Side-chain changes in a minibinder for an HTH hxlR-type protein

The target, an HTH hxlR-type domain-containing protein from Alphaproteobacteria: MVSTPGFDAKMIDCPALVTIQLVSGKWKTRILWHLRHGEAGFGELKRALPGISPKVLTDHLDALVSDGLLKRLERKEKNVVRSAYDYSDYGRTLIPVLDALGNWGLSHRA

The starting binder, 91 residues long: MPPLSPEFRQILADVADAGERVARDPDNEDLQDDFNEAVDAFYQYIFDNPDEEIPEEIIDYVDDIADIYFVLRDDNEEFQELVDEFRELIS

Co-folded model of the target and the binder:
């Protein structure tokens, strides 16, 4: 049925778990949440995510780009190239899902 | 440069020191770790001290140094030049 590498056939039987596996983790979710508001550079993301080291943040960003959820942009200022991250076209289709998760989370605290 | 707390001055010096060392020996994993820790301490200080006014130029330099080192991983010479400029800024 499914032969996609890295994809557990049991997860196909539960589509919600496919989504959870793709975005789960306290850092991936927070990165994706912050980027809902527009592109952000590495420094902005690091400042928004206290407790993550620069190396670990980079590892998560690399993984999100590799998974096709984010794209990396490069901007040149003077002699320095600066990175920026934004949702890919594919990754933008995830935004309504994240919005729903956030809305449910807010209501749950009531 | 406005007066900075002694703690913050040490954090800035640690970033410059660690950056200079790793630039001279880029494949040294201990120096790589030291630089990661120095940069992390800078960002943690800003988070822990939200009311402290920190010059935007300092933040921009550390952002640029971190970006070229951790993300772009492009050119050690460019990294070294940014670290040298940062050292001059905080001197």
């Amino acid at each position: 049925m499914v032969s996609t590498p890295g994809f557990d056939a049991k997860m196909i039987d539960c589509p919600a778990l496919v989504t959870i596996q793709l975005v789960s983790g306290k850092w991936k979710t927070r990165i994706l949440w912050h980027l809902r508001h527009g592109e952000a550079g590495f420094g902005e993301l690091k400042r928004a995510l206290p407790g993550i080291s620069p190396k670990v943040l980079t590892d998560h960003l690399d993984a999100l780009v590799s998974d096709g959820l984010l794209k990396r942009l490069e901007r040149k200022e003077k002699n320095v190239v600066r990175s920026a991250y934004d949702y890919s076209d594919y990754g933008r289709t995830l935004i309504p899902v994240l919005d729903a998760l956030g809305n449910w989370g807010l209501s749950h605290r009531a | 440069m406005p007066p900075l707390s002694p703690e913050f001055r040490q954090i800035l010096a640690d970033v410059a020191d660690a950056g200079e060392r790793v630039a001279r020996d880029p494949d040294n994993e201990d120096l790589q770790d030291d630089f990661n820790e120095a940069v992390d301490a800078f960002y943690q200080y800003i988070f822990d001290n939200p009311d402290e006014e920190i010059p935007e130029e300092i933040i921009d330099y550390v952002d640029d140094i971190a970006d070229i080192y951790f993300v772009l991983r492009d050119d050690n010479e460019e990294f070294q030049e940014l670290v040298d400029e940062f050292r001059e800024l905080i001197s």

The site on the target spans helical residues (F42, G43, K46, R47, P54, K55, T58, D62), a loop (P50 to S53) and strand residues (R72, V80 to S83, Y85). It is rich in positive charge, and the binder meets it mainly with its second and third helices. All structures and binding effects here are computed, not measured, and may be mistaken. Each variant is built on, and compared with, the best design so far, called the parent sequence.

Q: Do D63Q, D67Q and L72W together favour or disfavour binding?

A: They are predicted to disfavour it strongly, and the variant finds no reliable position on the target. In the parent sequence, D63 forms a salt bridge with target R47, D67 hydrogen-bonds to target S83, and L72 rests against target V81. Removing two negative charges beside a basic surface may hurt, but so may the bulky tryptophan.

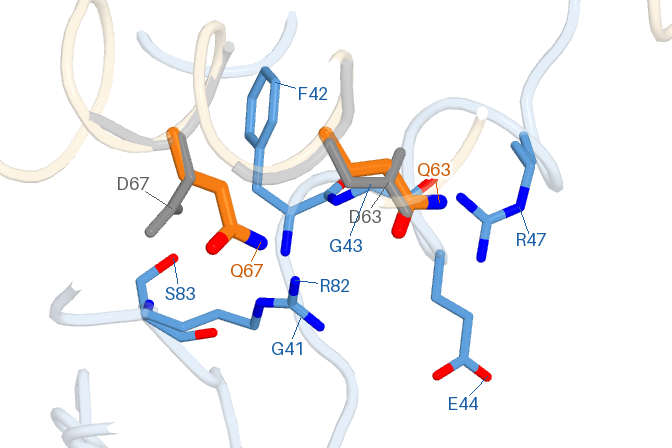
D67Q and D63Q laid onto the parent's pose near target G43, R47, R82 and S83, with old side chains gray, new ones orange and target residues blue. In every panel, a dashed line is a polar contact in that particular model; some don't hold up in repeat predictions, and the text doesn't count them.

Q: Suppose I46L is swapped in. Is that an upgrade?

A: No, it is predicted to be a wash. I46, in the binder's second helix, has no lasting contact with the target. Leucine reaches target R47, but that contact appears to add little.

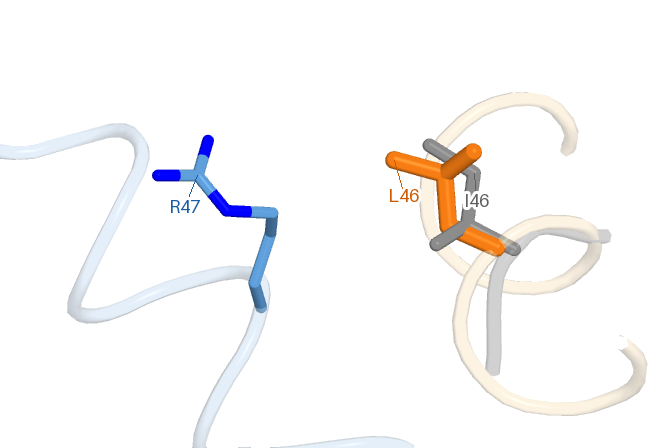
I46L beside target R47.

Q: Would you expect D67M, V71A and L72W to destabilise the complex?

A: Yes, the predicted loss is large, and no dependable binding arrangement emerges. Methionine cannot reproduce D67's hydrogen bonds to target S83, and alanine offers less surface than V71, which nestles among target F42, R72, S83 and Y85. Tryptophan again replaces the leucine beside target V81. Any of the three could be responsible.

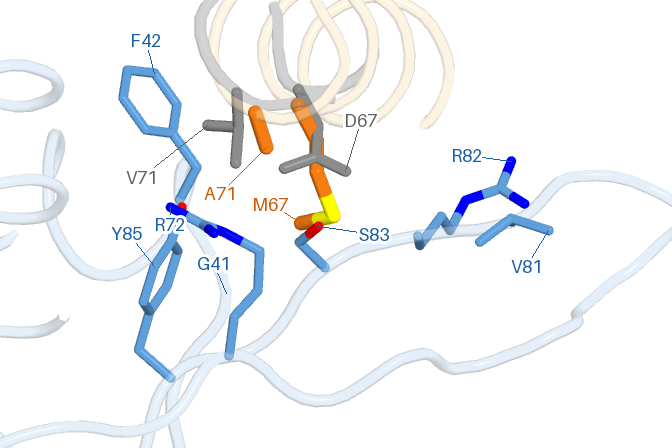
D67M and V71A near target F42, R72, S83 and Y85.

Q: Should the D60I variant bind worse than the parent sequence?

A: No, it should bind about as well. Both side chains, on the binder's third helix, only graze target R82. Binder D64 and D67 lose some contact with target V80 and R82 respectively, at no evident cost.

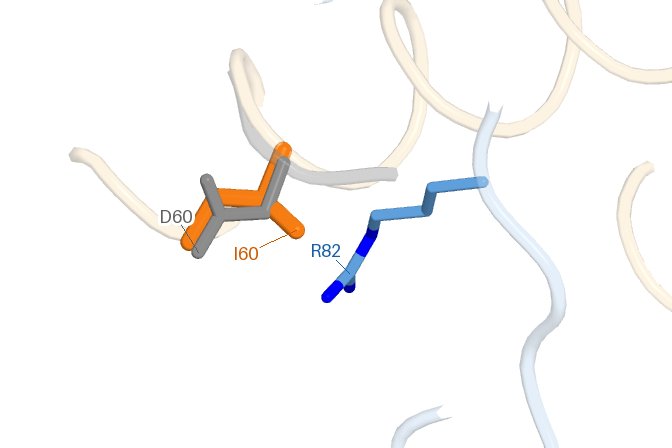
D60I beside target R82.

Q: Does L72K favour or disfavour binding?

A: It favours binding in the prediction and becomes the new parent sequence. Near the end of the third helix, leucine merely leans on target V81, whereas lysine hydrogen-bonds to that residue's backbone. An exposed strand backbone plausibly suits a polar partner better than a greasy one.

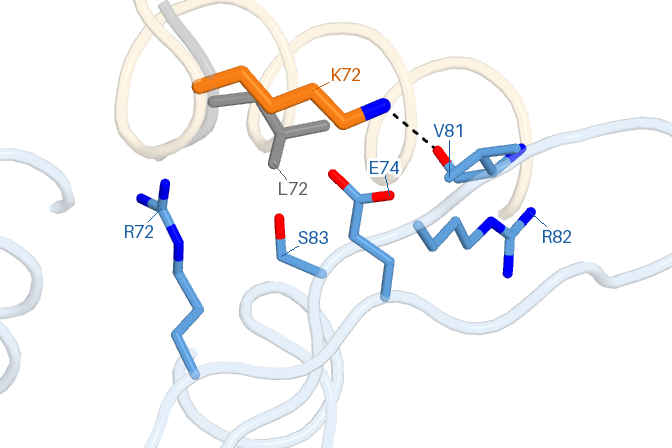
L72K near target V81, R82 and S83.

Q: Would swapping in Y43H be an upgrade?

A: No, it is a predicted downgrade. From the second helix, Y43 lies across target G43, K46 and R47. Histidine keeps the last two but loses G43, and binder F70 loses contact with target K55. The smaller ring probably covers this patch less well.

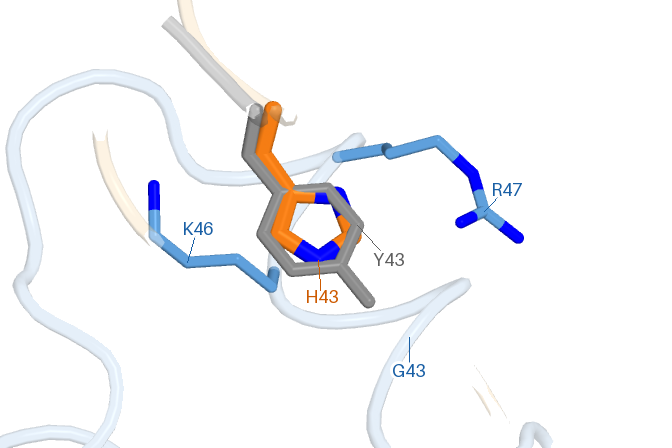
Y43H against target G43, K46 and R47.

Q: Is K72Q likely to destabilise the complex?

A: No, stability likely stays the same. Glutamine makes the same hydrogen bond to the backbone of target V81, suggesting that a hydrogen-bond donor matters here more than a positive charge. The parent sequence keeps lysine.

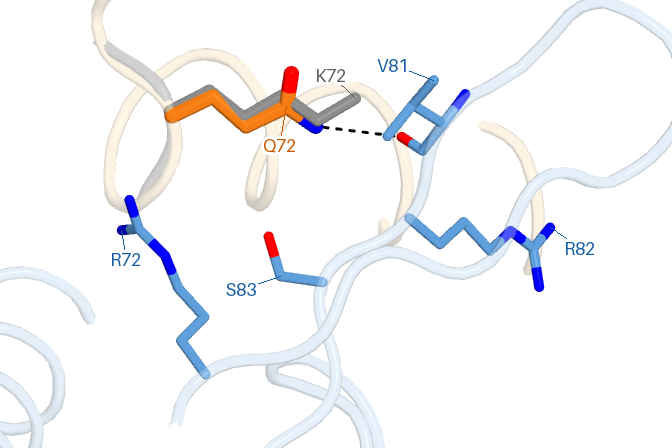
K72Q near target V81, R82 and S83.

Q: Should the N36W variant bind worse than the parent sequence?

A: Yes, it is predicted to bind far worse. N36, in the second helix, hydrogen-bonds to the backbone of target K55. Tryptophan gives that up and presses against target S53 and P54. Binder V39 and F70 lose contact with target P54 and K55 respectively, and binder V71 loses its backbone hydrogen bond to target R72. The large ring may wedge the proteins apart.

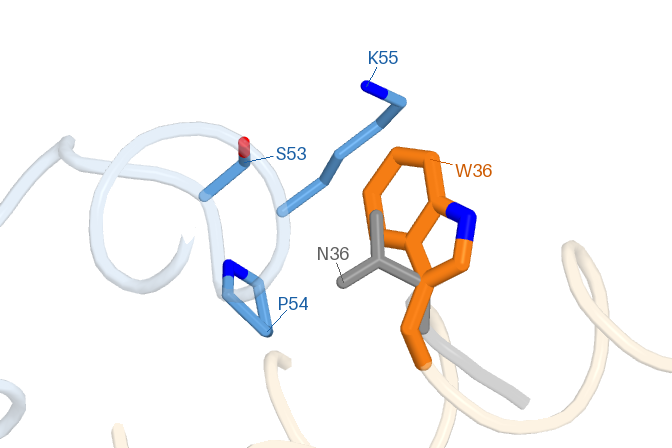
N36W beside target S53, P54 and K55.

Q: Does V39A favour or disfavour binding?

A: It is predicted to do neither. Valine in the second helix sits against target P54, which alanine only brushes. A backbone hydrogen bond appears between binder D60 and target R82, so the lost contact may be either minor or offset.

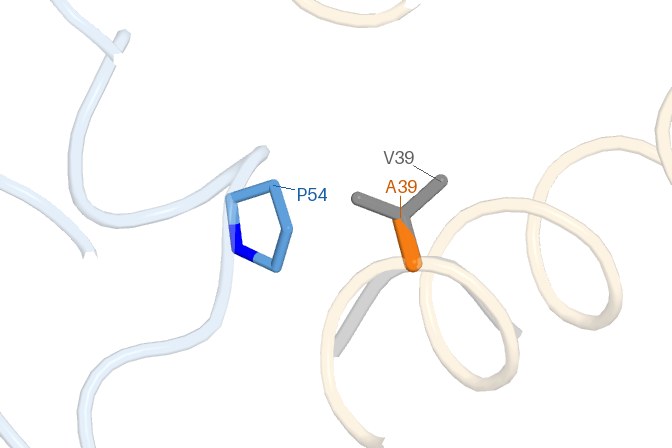
V39A beside target P54.

Q: Suppose D60E, F70A and R73L go in together. Is that an upgrade?

A: No, it is a large predicted downgrade, with no convincing placement on the target. In the parent sequence, D60 now forms a salt bridge with target R82, F70 contacts target F42, P54 and K55, and loop residue R73 pairs with target D62 while lying near the like-charged target R72. Glutamate preserves the charge, so losing the aromatic ring or the arginine seems likelier to blame, though neither is tested alone.

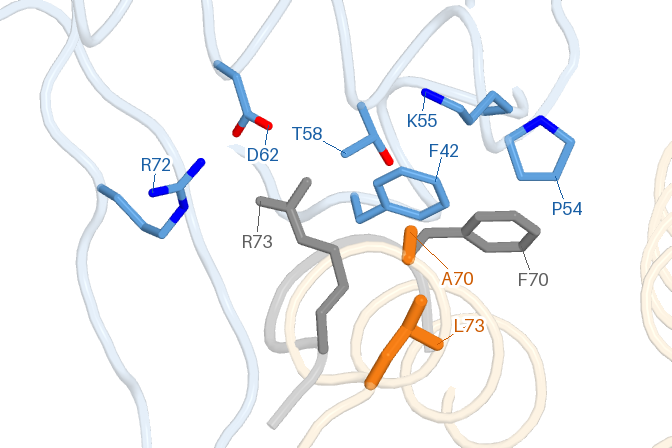
F70A and R73L near target F42, P54, K55, D62 and R72.

Q: Would you expect Y43E, Q44H and D67S to destabilise the complex?

A: Yes, severely, according to a prediction that cannot place the binder with certainty. The variant gives up the tyrosine covering target G43, K46 and R47, and the aspartate bonded to target S83. Q44 only skims target P50 and G51, so the other two changes are the stronger suspects.

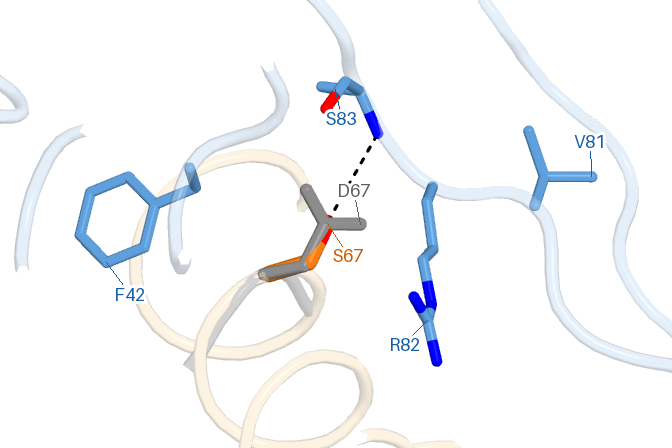
D67S near target F42, V81, R82 and S83.

Q: Should a variant with P3N, I46L and I68Q bind worse than the parent sequence?

A: No, it should bind better, and all three changes are carried forward. L46 again reaches target R47. Position 3, in the opening loop, and position 68, in the third helix, make no consistent target contact before or after. Since I46L alone made no difference earlier, the contacts leave the gain unexplained.

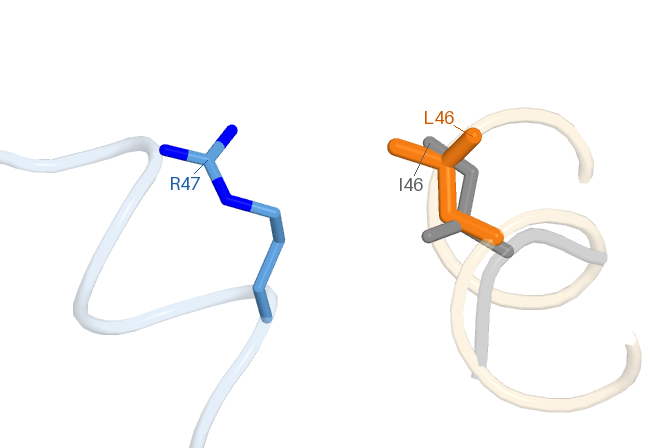
I46L next to target R47.

Q: Does the reversal L46I favour or disfavour binding?

A: Neither, in the prediction. Isoleucine makes only glancing contact with target R47, yet the advantage survives. This points to P3N, I68Q or both as its source. L46 stays in the parent sequence.

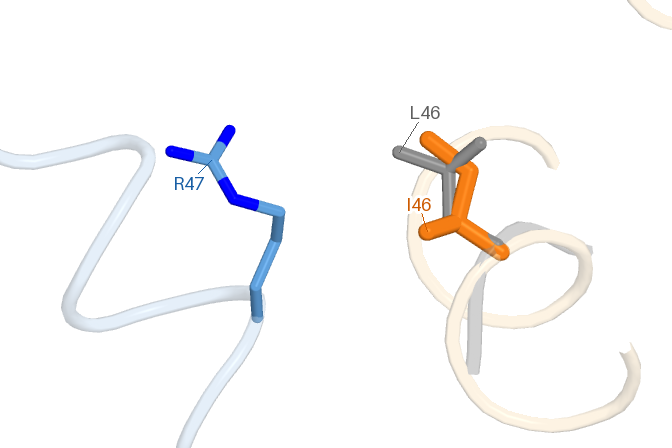
L46I beside target R47.

Q: Would swapping in S5P be an upgrade?

A: No, the predicted effect is negligible. Proline restricts the backbone, but neither residue at this position in the binder's opening loop engages the target.

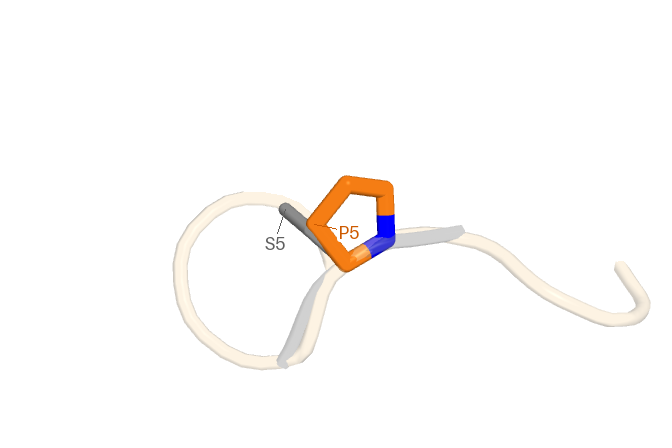
S5P, with no target residue close enough to be drawn.

Q: Are Y43M, I59L and D64Y together likely to destabilise the complex?

A: Yes, the complex is likely much less stable. Methionine keeps tyrosine's contacts with target G43, K46 and R47, and L59 meets target R47 more fully than isoleucine does. Y64 trades a salt bridge with target R82 for contact with target V80 and R82 and a hydrogen bond to target E77. Binder N36 gains contact with target P54, but binder D60 also loses its salt bridge, and binder F70 and V71 lose their links to target K55 and R72. The new contacts apparently cannot repay these losses, and no single change can be blamed.

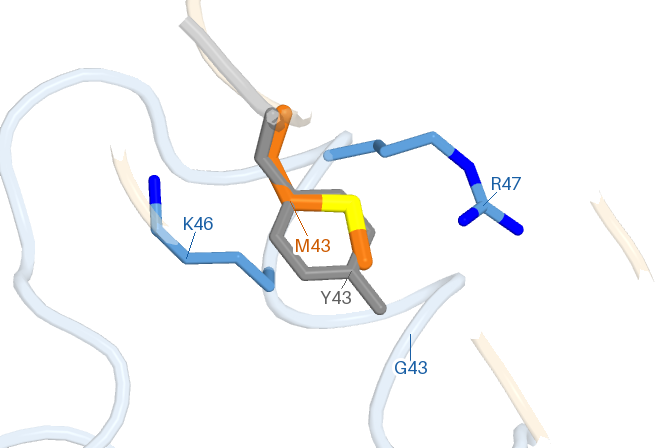
Y43M against target G43, K46 and R47.

Q: Should the A66G variant bind worse than the parent sequence?

A: No, it is predicted to bind better and becomes the parent sequence. A66, in the third helix, rests on target F42, which glycine hardly reaches. However, binder Y43 now meets target F42, binder D63 meets target G43, and binder F70 meets target T58. Glycine usually weakens a helix, but removing the methyl group may let its neighbours settle closer.

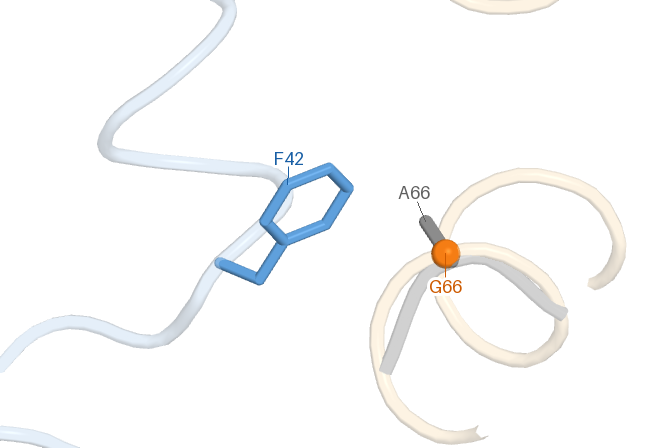
A66G beside target F42.

Q: Does N36D favour or disfavour binding?

A: It is expected to do neither, so N36 stays. Aspartate keeps the hydrogen bond to the backbone of target K55, touches that residue more and adds a bond to target S53. Being close to asparagine in size, it seems to fit equally well.

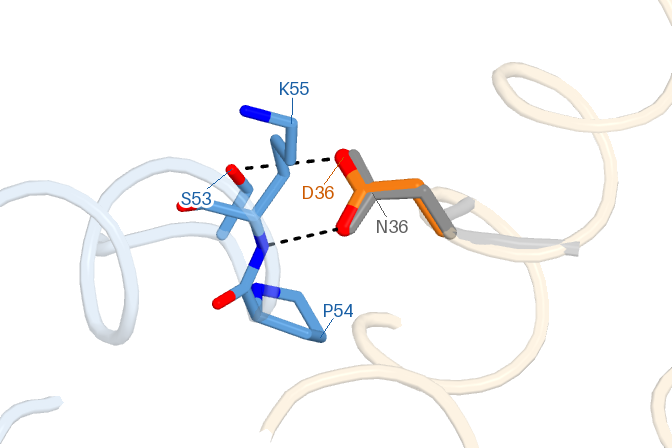
N36D beside target S53, P54 and K55.

Q: Suppose D64N is swapped in. Is that an upgrade?

A: No, the prediction is about level, and D64 is kept. Its salt bridge from the third helix to target R82 becomes a hydrogen bond, so a small polar partner seems sufficient here.

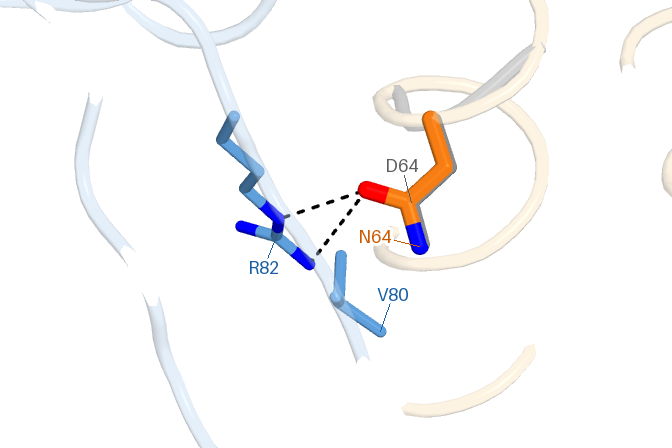
D64N near target V80 and R82.

Q: With G66 in place, would you expect L46I to destabilise the complex?

A: No, stability is likely unchanged. Isoleucine loses the contact with target R47, while binder D60 gains a salt bridge with target K78. Position 46 again appears to accept either residue, and leucine remains.

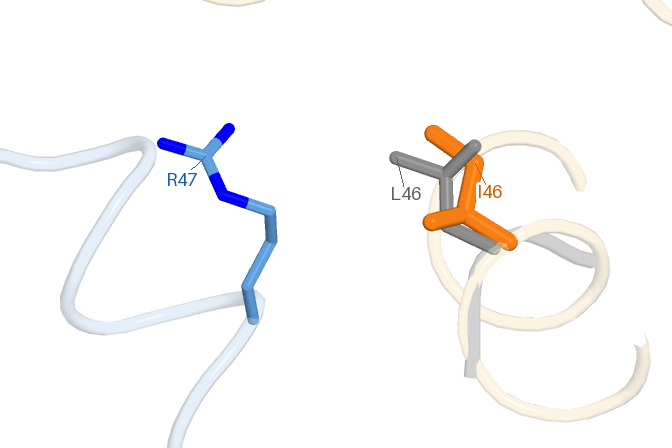
L46I near target R47.

The best design overall carries P3N, I46L, A66G, I68Q and L72K. It is predicted to bind far better than the starting binder, with a confidently modelled interface.

Its sequence: MPNLSPEFRQILADVADAGERVARDPDNEDLQDDFNEAVDAFYQYLFDNPDEEIPEEIIDYVDDIGDQYFVKRDDNEEFQELVDEFRELIS

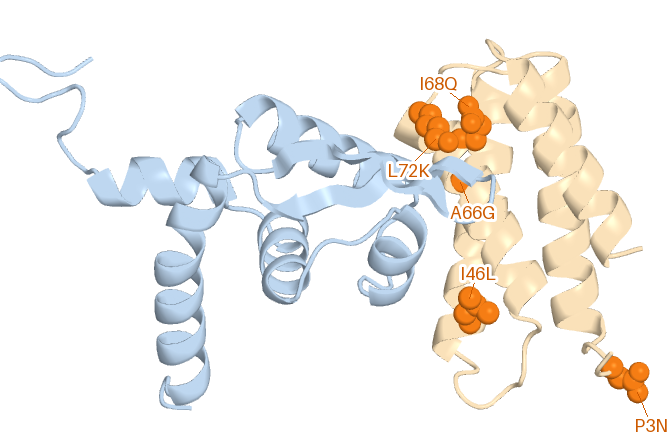
The final complex, with the target pale blue, the binder pale orange and the side chains that differ from the start as orange spheres.

For this target, the predictions favour a hydrophobic centre bordered by acidic and polar side chains. Binder Y43, F70 and V71 gather around target F42, with tyrosine preferred to histidine at 43 and glycine to alanine at 66. Binder D40 and D63 pair with target K46 and R47, D60 and D64 with target R82, and R73 with target D62, while D67 hydrogen-bonds to target S83. Toward the target's backbone, the predictions favour a small hydrogen-bonding residue at binder position 36 (asparagine or aspartate) and a long polar donor at 72 (lysine or glutamine).

Binder positions 5, 39, 46 and 60 tolerate the single changes tried, and 64 accepts asparagine. N3 and Q68 are worth keeping, though their role is unexplained. The predictions argue against tryptophan at 36 and against combinations that replace D67, F70, V71 or R73 or put tyrosine at 64, although those changes are never tested singly.